Edits to a minibinder against the TrpR-like protein YerC/YecD

The target was the TrpR-like protein YerC/YecD from Bacillota, possibly a single domain of it.

Target sequence: MKELLANRETRQLLEAVLQLHSIDEAAAFFADIGTVAELKSLAQRLEVARLLKSNATYAQIEALTGASTATISRVKRFLQYGAGGYELILPRLPE

Starting binder sequence: SEQEEEEREMEEWFHEQRIELIREIRETEERLRRVERGEEGGLSEEEREELRERLENRLVNLKVDLLLLGLNRMAWRERVEENQ

Every structure and outcome here was computed, and none rests on a binding measurement.

Round 1 paired D65G with A75Y, for a large predicted loss. The model could not place this variant reliably. Binder D65 had formed salt bridges with target R45 and R74 and a hydrogen bond to target T71, all beyond glycine's means. Tyrosine also added bulk where A75 had rested against target M1 and A83. Either edit could have been responsible.

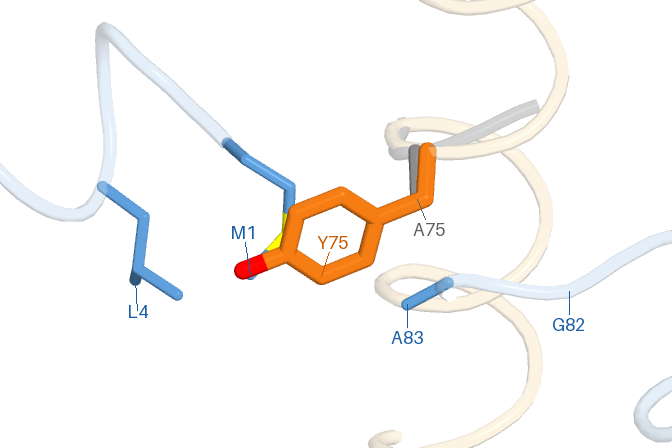
A75Y overlaid on the parent's pose near target M1, L4, G82 and A83, with the old side chain gray, the new one orange and target residues blue. Here and below, any dashes link polar atoms that lie close in one sampled model; the description keeps to bonds found in a majority of the models.

In round 2, W76F was predicted to improve binding, and it entered the parent sequence. Both rings, on the binder's second helix, only grazed target Y81, so the contacts did not explain the gain.

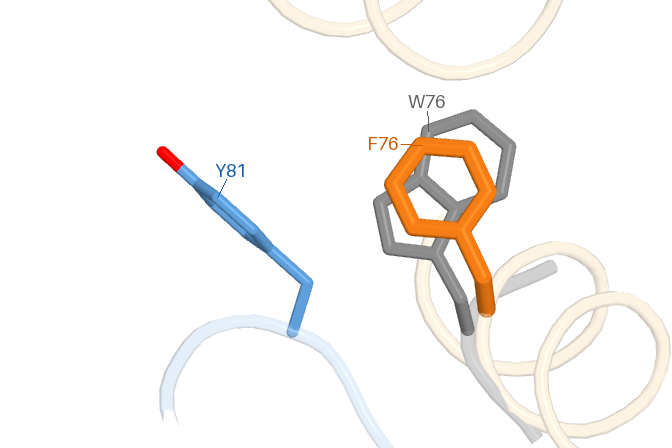
W76F beside target Y81.

Round 3, with L21F and F76L, gave a far poorer predicted binder with no dependable pose. L21, on the binder's first helix, had leaned on target R74, and F76 had brushed target Y81. Crowding at the first site or loss of the ring at the second might have been the cause.

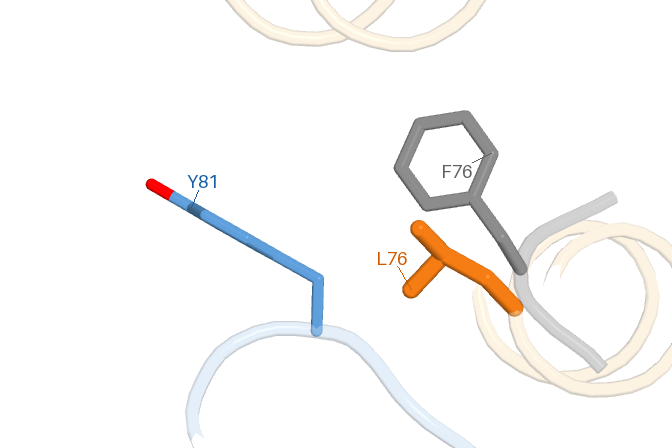
F76L overlaid on the parent's pose, with target Y81.

V60A, in round 4, was predicted to impair binding. Valine had covered target A37 and E38, whereas alanine scarcely reached A37. Binder V64 picked up target L42, but binder D65 lost its hydrogen bond to target T71. Alanine was probably too small to support this edge of the interface.

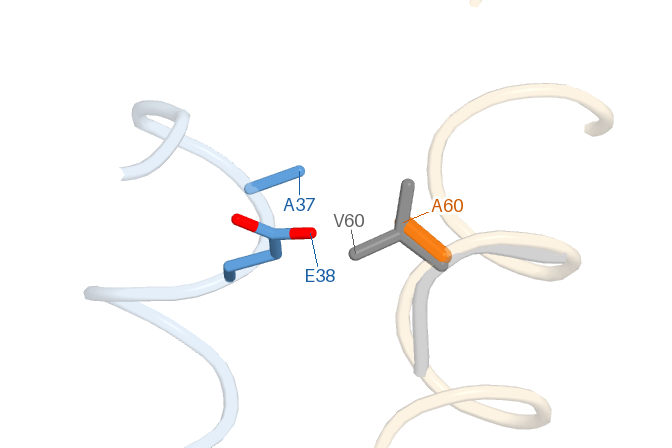
V60A with target A37 and E38.

Round 5 tried N61V, which was predicted to bind much more weakly. Asparagine had hydrogen-bonded to target S41 and shared a backbone hydrogen bond with target R45. Valine kept only a faint touch on S41, and a new contact from binder L68 to R45 did not compensate. The site appeared to need a polar side chain.

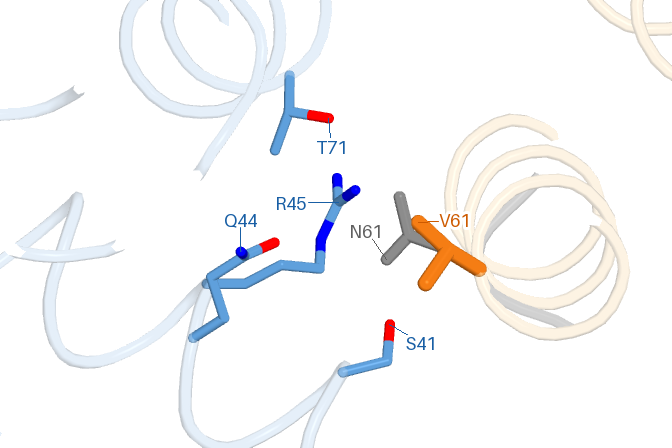
N61V among target S41, Q44, R45 and T71.

With M10H, L21F and N72D in round 6, the design was far less likely to bind, by the model, and its placement was uncertain. Binder M10 had lain against target R77 and Y81, and L21 against target R74. N72 had contacted target F78 and hydrogen-bonded to the backbone of target A83. The three effects could not be separated.

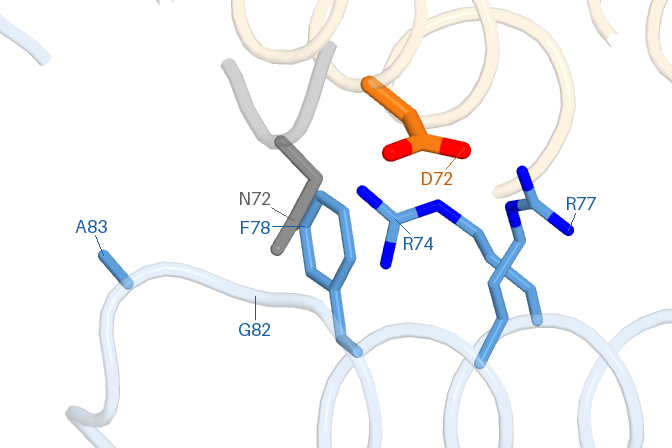
N72D with target R74, R77, F78, G82 and A83.

Round 7 combined H15G and L68A for a predicted gain, and both joined the parent sequence. Binder position 15 had no lasting target contact before or after. L68 had skimmed target L42, R45 and F78, while alanine skimmed only F78, and binder N72 gained contact with target G82. A smaller residue 68 may have let the helix settle, though neither edit was tested alone.

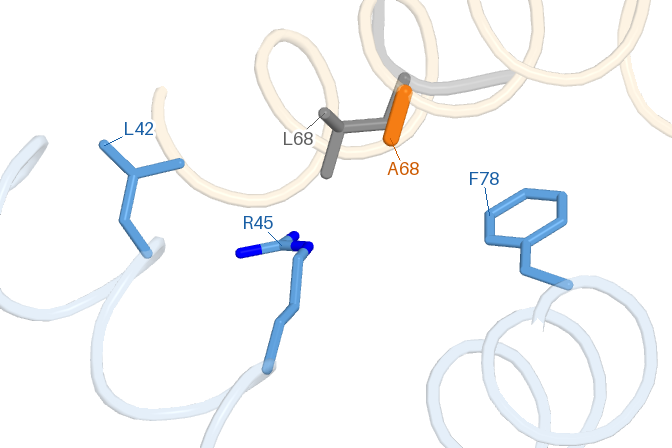
L68A facing target L42, R45 and F78.

In round 8, M74I and A75V brought a large predicted loss. Binder M74 had rested on target M1 and L4, but isoleucine only grazed target E3. V75 kept alanine's contacts with target M1 and A83, while binder N72 lost target G82. Both new side chains branch close to the backbone, which may have suited this helix poorly.

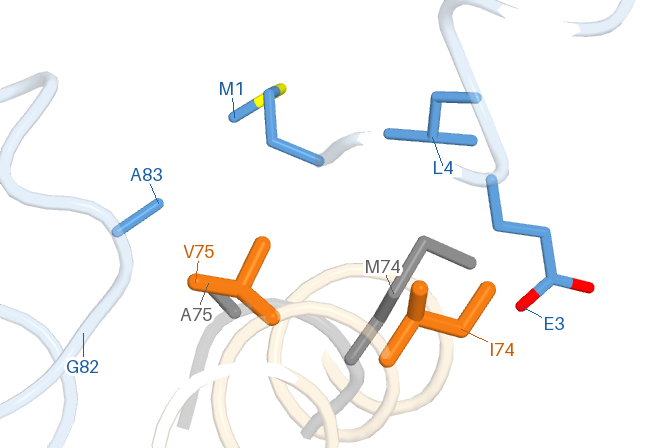
M74I and A75V near target M1, E3, L4, G82 and A83.

Round 9, E45P, left predicted binding about the same and was not kept. Neither residue at binder position 45 made steady contact with the target. Proline often disrupts helices, but was probably tolerated here because it sat at the start of one.

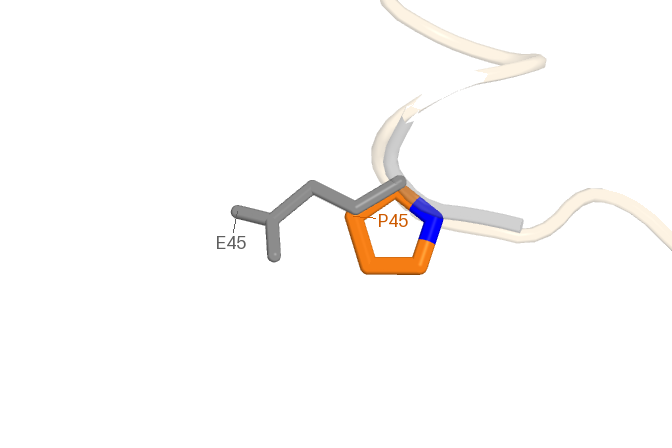
E45P, with no target residue close enough to draw.

M10L, N72L and R79F, in round 10, were predicted to impair binding severely, and no trustworthy pose emerged. Binder N72 had hydrogen-bonded to the backbone of target A83, and R79 to that of target Y81 and G82. Leucine and phenylalanine side chains cannot make such bonds. M10L also reshaped the residue covering target R77 and Y81, so the cause remained open.

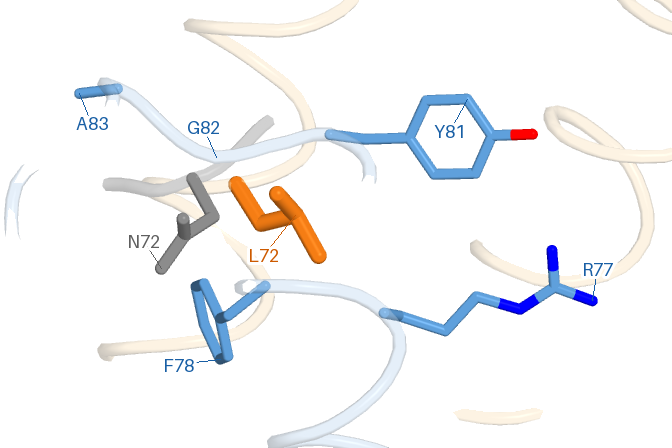
N72L with target R77, F78, Y81, G82 and A83.

Round 11 introduced Q17F, L21F and A68V, and the variant was predicted to bind far more weakly. Its position on the target was unresolved. Binder Q17 had hydrogen-bonded to target R74, which L21 also touched, and A68 had just reached target F78. The added bulk may have crowded these sites. L21F had now appeared in three large predicted losses, but never alone.

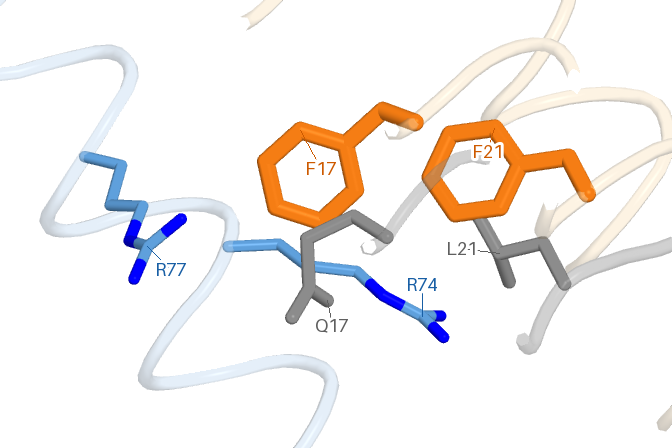
Q17F and L21F beside target R74 and R77.

A68Y, in round 12, made a much poorer predicted binder. Tyrosine reached target L42, but binder V64 lost target S41, and binder N72 lost both its contact with target G82 and its hydrogen bond to A83. The ring probably wedged the surfaces apart, consistent with a preference for a small residue here.

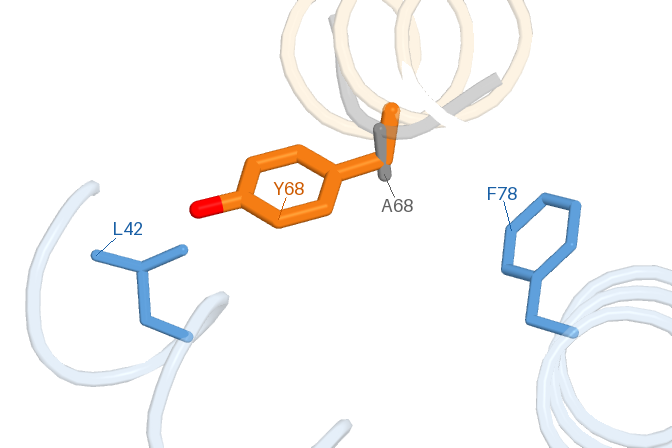
A68Y with target L42 and F78.

Round 13 tested N72D alone, with a large predicted loss and no reliable pose. Asparagine had sat against target F78 and G82 and hydrogen-bonded to the A83 backbone. Aspartate has nearly the same shape, but carries a negative charge and lacks the amide's hydrogen-bond donor. Either difference could have mattered, and this edit may have been enough to explain round 6.

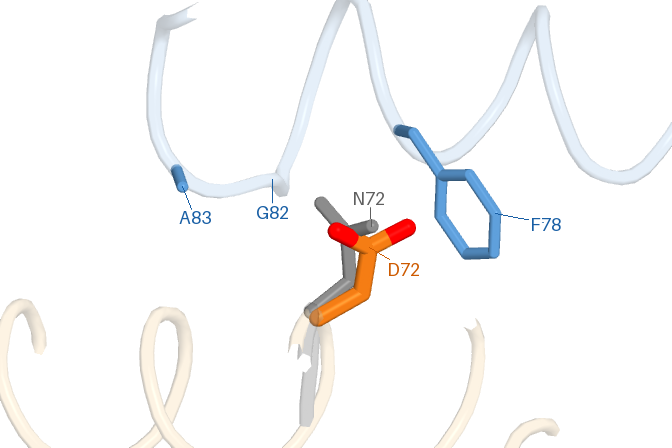
N72D overlaid on the parent's pose, with target F78, G82 and A83.

In round 14, N61D, L67M and R79K were predicted to bind more tightly, and all three passed into the parent sequence. Binder D61 kept asparagine's hydrogen bonds with target S41 and R45 and added a salt bridge to R45. Position 67 still had no steady target contact, and K79 retained the bond to the backbone of target G82 but not Y81. The salt bridge was a plausible source of the gain, though it was not isolated.

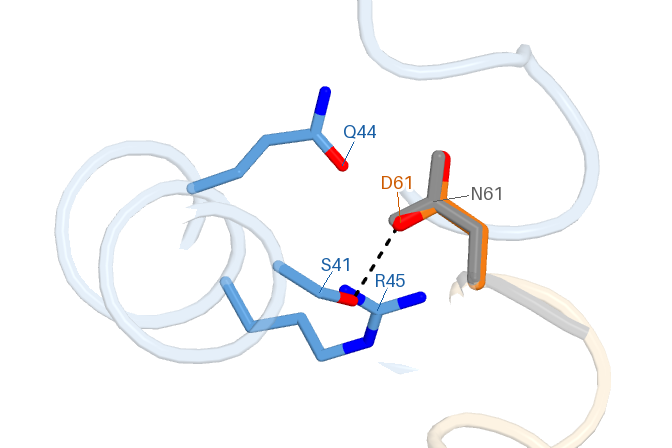
N61D with target S41, Q44 and R45.

Round 15, D65E with M74D, was less likely to bind, by the model. Binder E65 kept the bonds to target T71 and R74 but only rested against target R45, without a salt bridge. Binder D74 scarcely reached target M1, which methionine had covered. Elsewhere, binder D61 lost its backbone hydrogen bond with R45, V64 lost target S41, and A75 lost M1. The longer acid, the lost methionine or both may have loosened the fit.

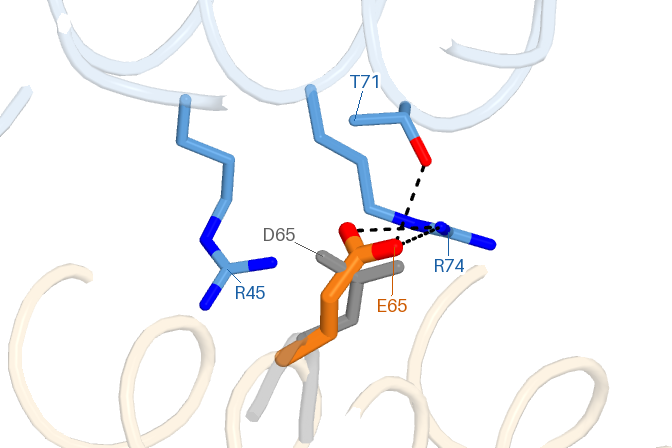
D65E among target R45, T71 and R74.

E6Q, Q17T and L21R, in round 16, produced a large predicted loss and could not be placed with confidence. Binder E6 had hydrogen-bonded to target Y81, while Q17 and L21 had both met target R74. Threonine may have been too short, and arginine may have repelled R74, but no edit could be singled out.

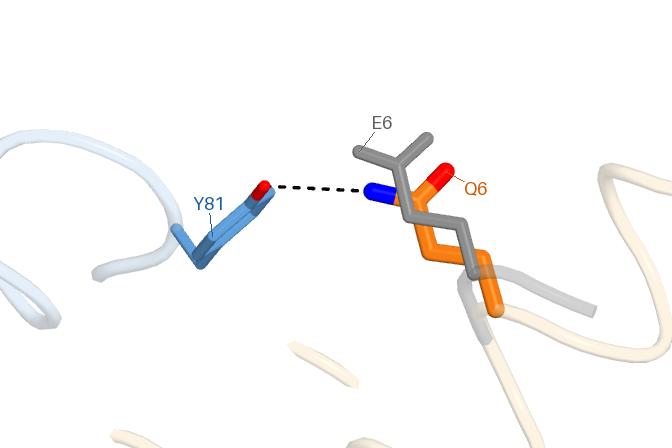
E6Q beside target Y81.

Round 17 combined Q17D, V60T and V64I, with little predicted change, and was not kept. Binder D17 formed a salt bridge with target R74 in place of glutamine's hydrogen bond. T60, shaped like valine, still covered target A37 and E38. I64 kept target R45 and traded S41 for E38 and L42. Binder A68 settled against target F78, while M10 lost target R77. Gains and losses may have cancelled.

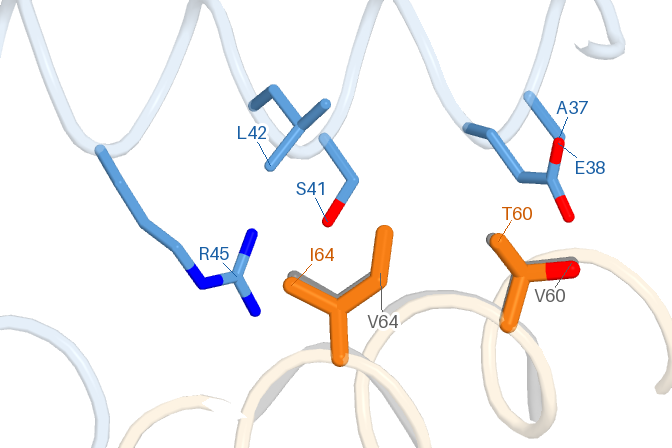
V60T and V64I with target A37, E38, S41, L42 and R45.

The best design was the one from round 14, carrying H15G, N61D, L67M, L68A, W76F and R79K. It was a far better predicted binder than the start, with a confidently modelled interface.

Final binder sequence: SEQEEEEREMEEWFGEQRIELIREIRETEERLRRVERGEEGGLSEEEREELRERLENRLVDLKVDLMALGLNRMAFREKVEENQ

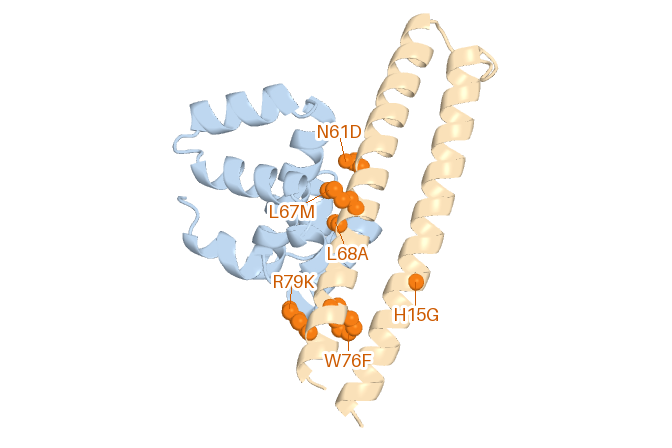
The final complex, with the target pale blue, the binder pale orange and side chains changed from the start as orange spheres.

The predictions favored acidic binder residues facing target R45 and R74, with aspartate at 61 and 65. They favored asparagine at 72 against the target's G82–A83 loop, a small residue at 68, a valine-sized one at 60, and phenylalanine over tryptophan at 76. The best design also kept M10, W13, L21 and L69 against the target surface spanning R74 to Y81, a polar residue at 17, and M74 and A75 against target M1. These were either untested or changed only alongside other edits.

The clearest things to avoid, by the model, were alanine at binder position 60, valine at 61, tyrosine at 68 and aspartate at 72. More tentatively, the predictions also disfavored phenylalanine or arginine at 21, anything larger than alanine at 75, and replacing D65 or M74.